The target is a cupredoxin domain-containing protein from Alphaproteobacteria.

Target sequence: MAFGVCAAWAADTVTVSQSRRVFDPPQIDIVRGTTVRFVNDDGRLLHQVYTSSPTFSFDSGEQKPGATVEARFDKPGTFTVLCGIHPKMRLSVTVR

Starting nanobody binder, numbered sequentially along its chain: EVQLVESGGGLVQAGGSLRLSCVASGIDVEDYRMAWYRQPPGNERDWVATIIGDKTYYADSVKGRFTVSRDNAKNTLYLQMNSLEPEDTATYYCWDFGHMIWGQGTLVTVSS

Modelled complex:
Amino acid sequence: MAFGVCAAWAADTVTVSQSRRVFDPPQIDIVRGTTVRFVNDDGRLLHQVYTSSPTFSFDSGEQKPGATVEARFDKPGTFTVLCGIHPKMRLSVTVR
Amino acid sequence: EVQLVESGGGLVQAGGSLRLSCVASGIDVEDYRMAWYRQPPGNERDWVATIIGDKTYYADSVKGRFTVSRDNAKNTLYLQMNSLEPEDTATYYCWDFGHMIWGQGTLVTVSS
């Protein structure tokens, strides 16, 4: 009684790009347990991804050009993800 | 090319005040996390204050005495330093977190 699930484990990852001082896409809708992969696609700029809320918080620290950071969203709700370097950057994450 | 140029340093008596300026070119300072650091003679650079958007943060040693601010029209950061003490003697540097670049520094000497 085997399920062929071994090769599909990475498929539950959503990628968000950080370039030109924006998150792309600027909003995502995901289910609980989804991993969001943040990629600093700016060639020269430092970035950072963080969120702070009563139920879920994370902070990547400094994201050098080309760096990838992953965060798993296990709690339902709407979370604002920010860049600690560029004050106008925001991403809306809705988790079901 | 991003460039930061600090000015306003000098000699001041303890208890006095100074305002430092950091003029930026190649960026709009309002779009980046910016900071002031200082390097006392013979010591490492120490964080002083940070500004990002409308938020400001300060090292405990300067809280209540120093104020960081920004004039977007002049593309300039300021550090207002009040109630200066001899231990505030240092070269003060402006820092752009986005581009990871320093200014040249401006020397502040506080005499007792």

All structures and effects described here are computed predictions, and none comes from an experiment.

What does I52Y/H99N do to the starting design? The predicted effect is negative. Originally, the binder's Ile52 in CDR2 rests against the target's Gly84, Ile85 and Pro87, while its His99 in CDR3 lies against the target's Leu45. The candidate cannot be placed reliably, so neither mutation can be singled out.

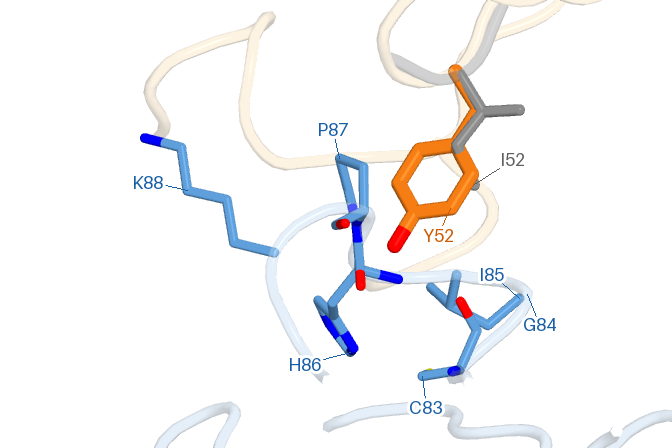
I52Y overlaid on the earlier pose near target Gly84, Ile85 and Pro87, with the old side chain gray, the new one orange and target residues blue. Only one of the repeated predictions is pictured each time, with dashes for its possible hydrogen bonds; the description keeps to bonds found in a majority of the models.

How does D31T/I52Y compare? It scores below the starting design, which remains the current lead. The binder's Asp31 in CDR1 forms salt bridges with the target's Arg21 and Lys88, which neutral threonine cannot do. That is a plausible cost, but position 52 also changes and the pose is uncertain.

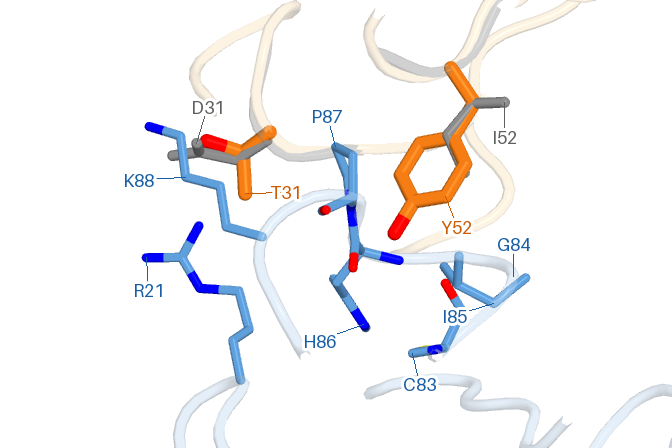
D31T/I52Y overlaid on the earlier pose near target Arg21, Lys88 and Pro87.

And I52Y/M100R? Predicted binding is reduced. The binder's Met100 in CDR3 makes a hydrophobic contact with the target's Leu46, and arginine puts a charge in its place. No dependable pose emerges to show what either new side chain does.

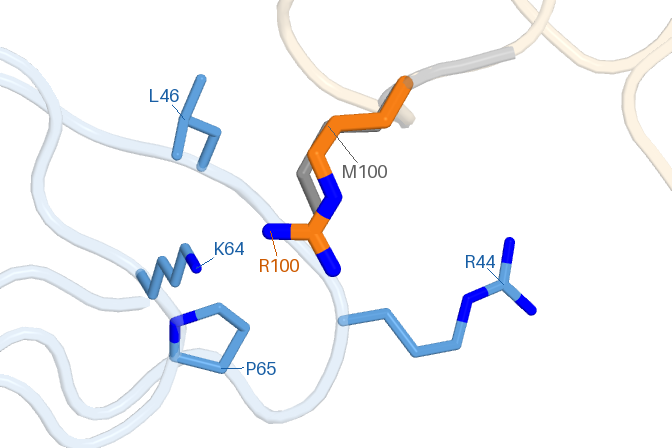
M100R overlaid on the earlier pose near target Arg44, Leu46 and Pro65.

What happens with V29I/I52G? This candidate is inferior by the score, and its placement is unresolved. The binder's Val29 in CDR1 has no consistent contact with the target. The likelier cause is glycine at 52, which removes the side chain covering the target's Gly84, Ile85 and Pro87.

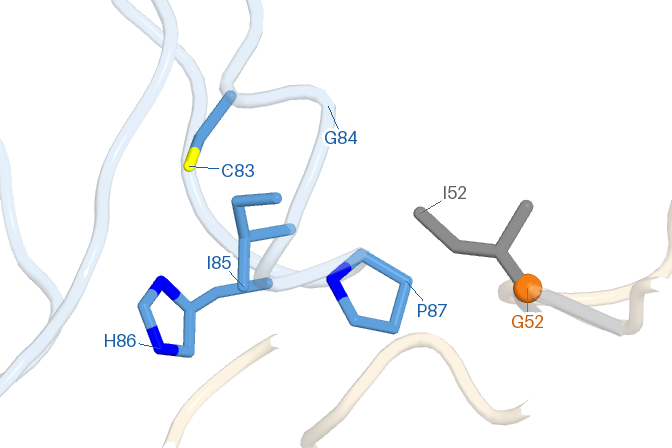
I52G overlaid on the earlier pose near target Gly84, Ile85 and Pro87.

Where does R33K/I52H rank? It scores below the current lead, with no trustworthy pose. The binder's Arg33 in CDR1 hydrogen-bonds to the backbone of the target's Gly84, lies against its Ile85, and shares a backbone-to-backbone hydrogen bond with that residue. Lysine keeps the charge but lacks arginine's flat array of hydrogen-bond donors, and histidine is more polar than isoleucine. Either could matter.

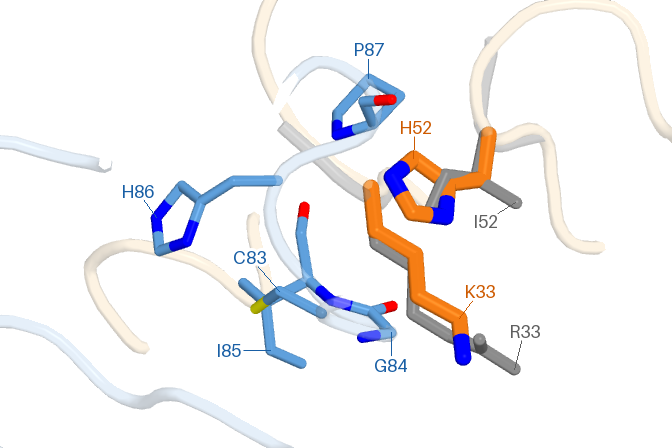
R33K/I52H overlaid on the earlier pose near target Gly84, Ile85 and Pro87.

What about Y32F alone? It is predicted to bind worse. The binder's Tyr32 in CDR1 sits against the target's Arg21 and His86. Phenylalanine keeps the ring and drops only the hydroxyl, so those contacts do not explain why the pose becomes uncertain in this background.

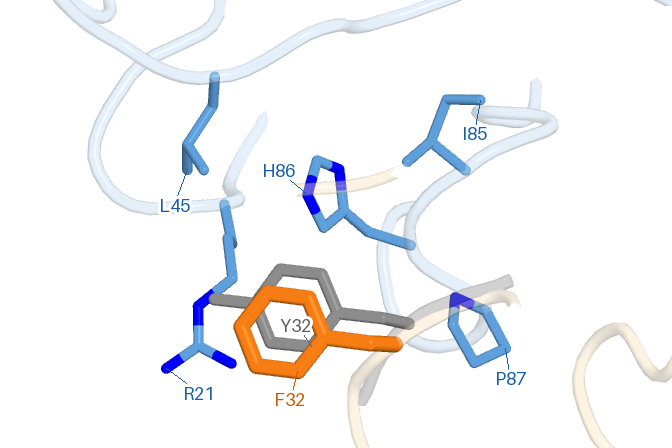
Y32F overlaid on the earlier pose near target Arg21 and His86.

How does G98I fare? Its predicted effect is negative, and no clear binding mode is found. The binder's Gly98 in CDR3 makes a backbone-to-backbone hydrogen bond with the target's Leu46. A bulky, branched side chain may obstruct that close approach or disfavor the loop shape it requires.

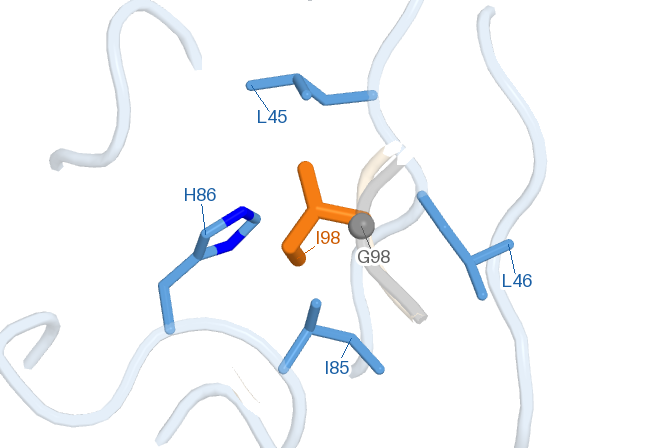
G98I overlaid on the earlier pose near target Leu45 and Leu46.

What follows from Y32L? Predicted binding is reduced, and the candidate has no settled position on the target. Leucine is hydrophobic but offers no flat aromatic face, which may make it a poorer partner for the target's Arg21 and His86.

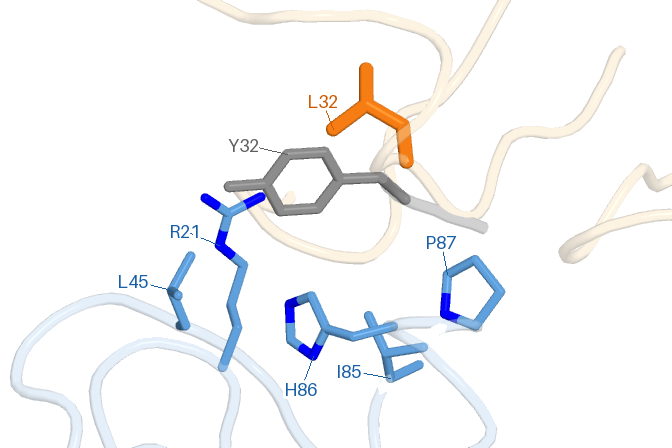
Y32L overlaid on the earlier pose near target Arg21 and His86.

What does F97Y/M100R do in CDR3? It scores above the starting design and becomes the current lead. The binder's Tyr97 lies against the target's Ile85, as Phe97 did. Its Arg100 gives up methionine's contact with the target's Leu46 and only grazes Arg44 and Pro65 there. Both mutations add polarity, but the contacts do not explain the gain or show which is responsible.

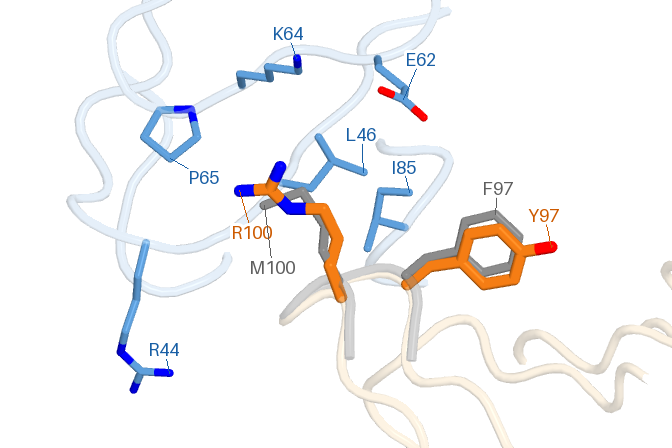
F97Y/M100R with target Ile85, Leu46, Arg44 and Pro65.

With Tyr97 and Arg100 in the binder, what is the effect of D31I/R33L? The predicted effect is strongly negative, and the pose is unreliable. Isoleucine cannot form salt bridges with the target's Arg21 and Lys88, and a leucine side chain cannot donate a hydrogen bond to the backbone of its Gly84. Removing both polar anchors probably accounts for the drop.

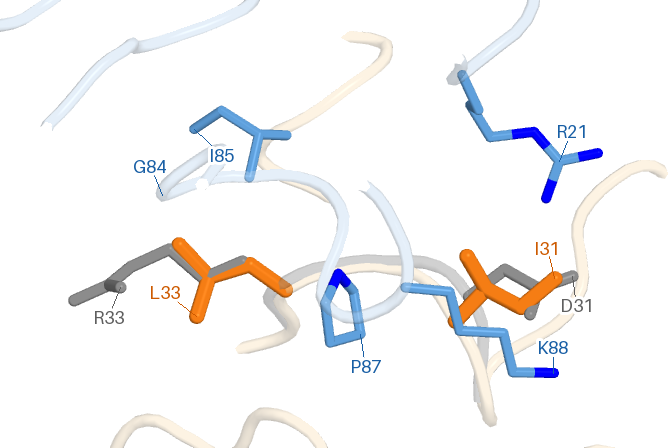
D31I/R33L overlaid on the earlier pose near target Arg21, Lys88, Gly84 and Ile85.

How about D31R/I52L? It is predicted to bind much worse, with no credible placement. Arginine at binder position 31 would face the target's positive Arg21 and Lys88, turning attraction into likely repulsion. Leucine at 52 is the milder change, though its share is unknown.

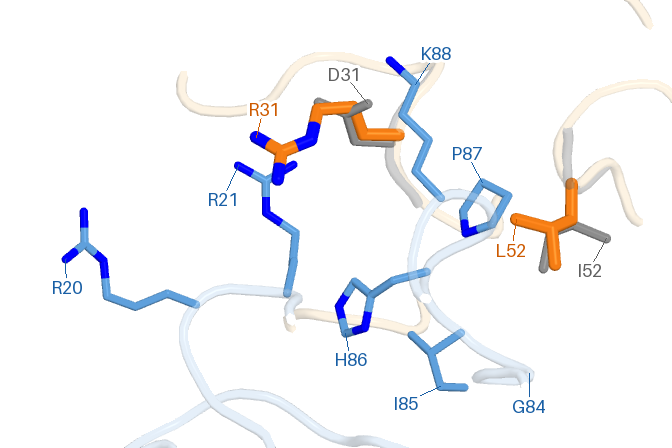
D31R/I52L overlaid on the earlier pose near target Arg21, Lys88 and Pro87.

Where does D31G/G53N stand? This candidate is far inferior by the score, and its pose is undetermined. The binder again loses the carboxylate that pairs with the target's Arg21 and Lys88. Its Gly53 in CDR2 only brushes the target's Pro87, so the lost charge is the likelier cause, although asparagine could also disturb the loop.

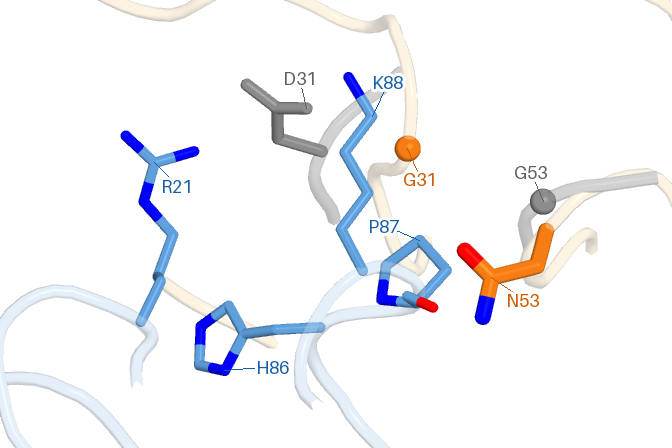
D31G/G53N overlaid on the earlier pose near target Arg21, Pro87 and Lys88.

What does I52F do by itself? Predicted binding is improved, and this candidate becomes the current lead. The binder's Phe52 retains isoleucine's contacts with the target's Gly84, Ile85 and Pro87 and also reaches His86. A broad ring appears to cover this largely nonpolar stretch of loop more fully.

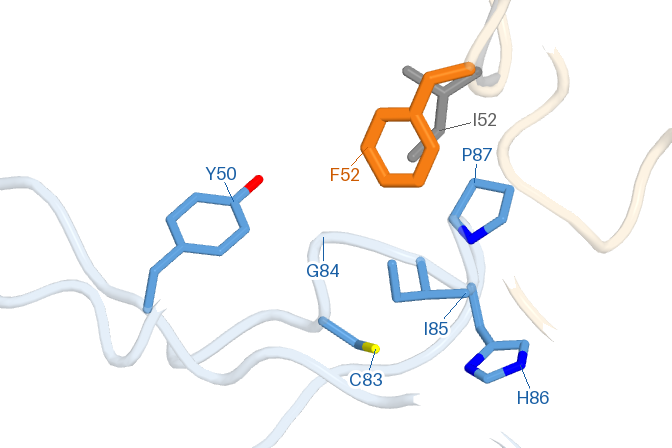
I52F with target Gly84, Ile85, His86 and Pro87.

How does R33S/Y97I perform once the binder carries Phe52? It scores far below the current lead and cannot be positioned with confidence. Serine is probably too short to reproduce the contacts of the binder's Arg33 with the target's Gly84 and Ile85. The binder's Tyr97, by now only lightly touching the target's Leu46 and Ile85, loses its ring too, so the causes are mixed.

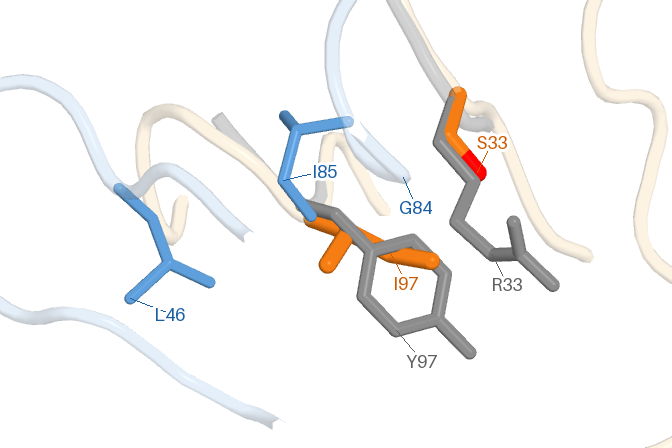
R33S/Y97I overlaid on the earlier pose near target Leu46, Gly84 and Ile85.

And R33T alone? Predicted binding is sharply reduced, with no well-defined pose. Threonine retains the backbone atoms that bond to the target's Ile85, so this single mutation points to the arginine side chain. Its length likely lets it lie along the target's Ile85 while reaching the backbone of Gly84.

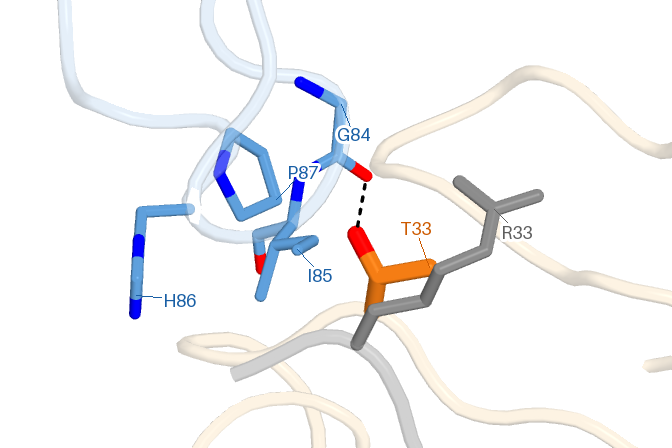
R33T with target Gly84 and Ile85.

What comes of D31R/R100W? The predicted effect is heavily negative, and the binding mode is unclear. The binder's Arg100 has only glancing contact with the target's Arg44 and Pro65, and what tryptophan does there is unknown. As in the earlier D31R candidate, reversing the charge opposite the target's Arg21 and Lys88 is the main suspect.

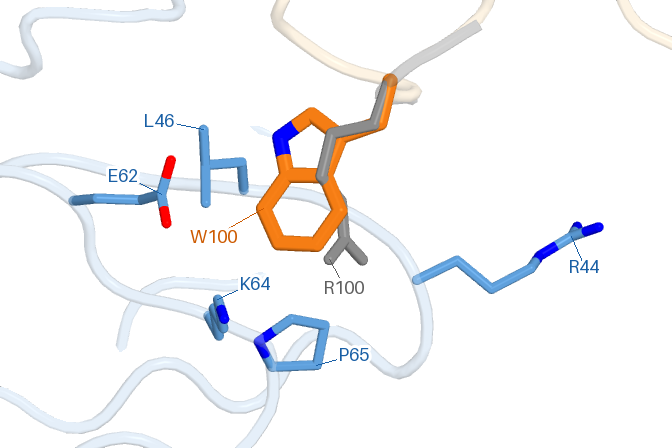
R100W overlaid on the earlier pose near target Arg44, Leu46 and Pro65.

What is the effect of Y97S? The candidate is predicted to bind far worse, and its placement is doubtful. The light contact of the binder's Tyr97 with the target's Leu46 and Ile85 hardly explains so large a loss. The ring may also support the shape of CDR3, which a small serine could not.

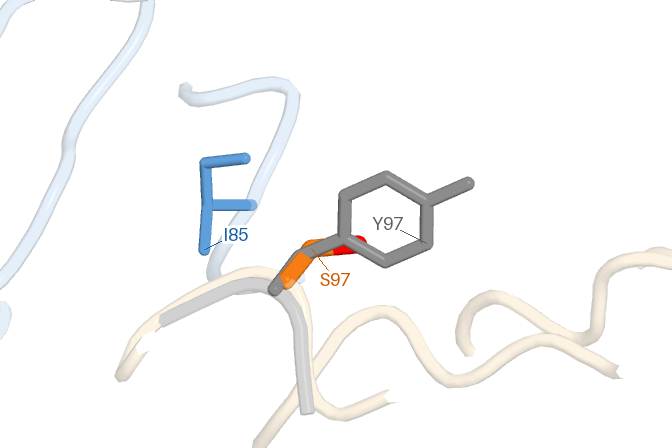
Y97S with target Ile85.

How does V29L/H99N compare? It is superior by the score and becomes the current lead. The binder's Leu29, like valine, makes no lasting target contact, and its Asn99 touches the target's Leu45 more lightly than histidine did. Elsewhere, the binder's Asp31 now nestles against the target's Lys88. A subtle shift of CDR1 could be responsible, but neither mutation can be credited alone.

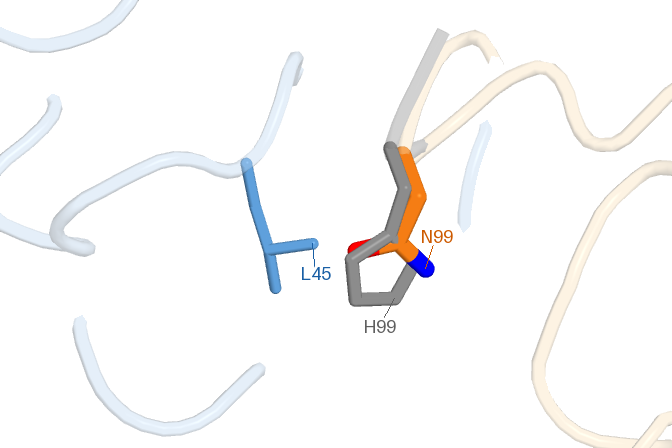
H99N with target Leu45.

What does Y32F/F52Y do to that design? The predicted effect is positive, and both mutations are kept. The binder's Phe32 stays against the target's Arg21 and His86 but loses the hydrogen bond that Tyr32 makes to Arg21 in the preceding design. The binder's Tyr52 still covers the target's Gly84, Ile85 and Pro87, gives up His86, and gains a hydrogen bond to the backbone of Cys83. That bond may drive the gain, though it is not tested separately. Both new residues appeared in earlier candidates that scored below the start, so their value seems to depend on the rest of the binder.

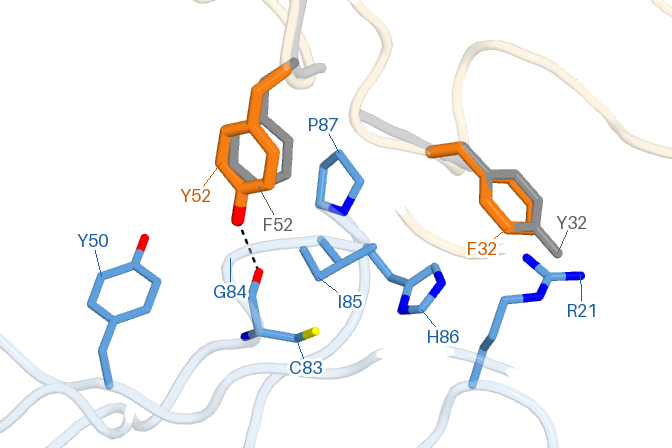
Y32F/F52Y with target Arg21, Cys83, Gly84, Ile85, His86 and Pro87.

Which design is best overall? It is this last candidate, which carries V29L/Y32F/I52Y/F97Y/H99N/M100R relative to the start. It is predicted to bind far better than the starting design, and its interface is modelled with confidence.

Final sequence: EVQLVESGGGLVQAGGSLRLSCVASGIDLEDFRMAWYRQPPGNERDWVATIYGDKTYYADSVKGRFTVSRDNAKNTLYLQMNSLEPEDTATYYCWDYGNRIWGQGTLVTVSS

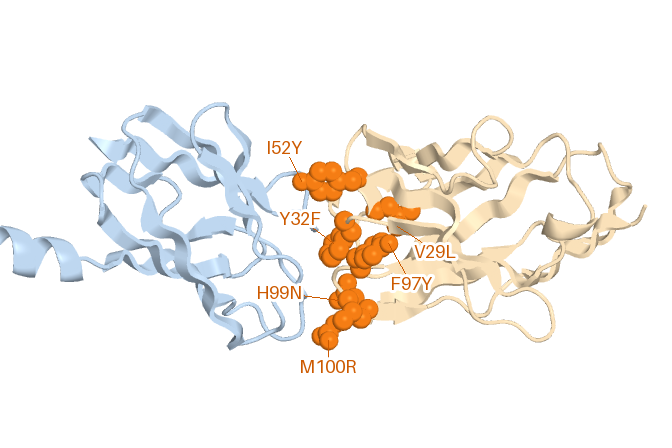
The final complex, with the target pale blue, the binder pale orange and side chains that differ from the start as orange spheres.

What does this target want from a binder? The predictions favor negative charge in CDR1 opposite the target's Arg21 and Lys88. The binder's Asp31 pairs with both, and in the final model its Glu30 also forms a salt bridge with Lys88. Along the target's stretch from Cys83 to Pro87, they favor arginine at binder position 33 and aromatic rings at 32, 52 and 97. The ring at 52 covers the loop and, as tyrosine, can also hydrogen-bond to the target's backbone.

In the binder's CDR3, the predictions favor glycine at 98, whose backbone bonds to the target's Leu46. Binder positions 99 and 100 accept polar residues in a suitable background, with Arg100 ending up hydrogen-bonded to the backbone of the target's Arg44.

The changes to avoid in the binder, by these predictions, are removing or reversing the charge at 31, shortening Arg33, adding bulk at 98, and using non-aromatic residues at 32 or 97. The evidence at 31 comes only from paired mutations, and the gains at 32, 99 and 100 are likewise seen only in combination, so those choices are best judged within the whole design.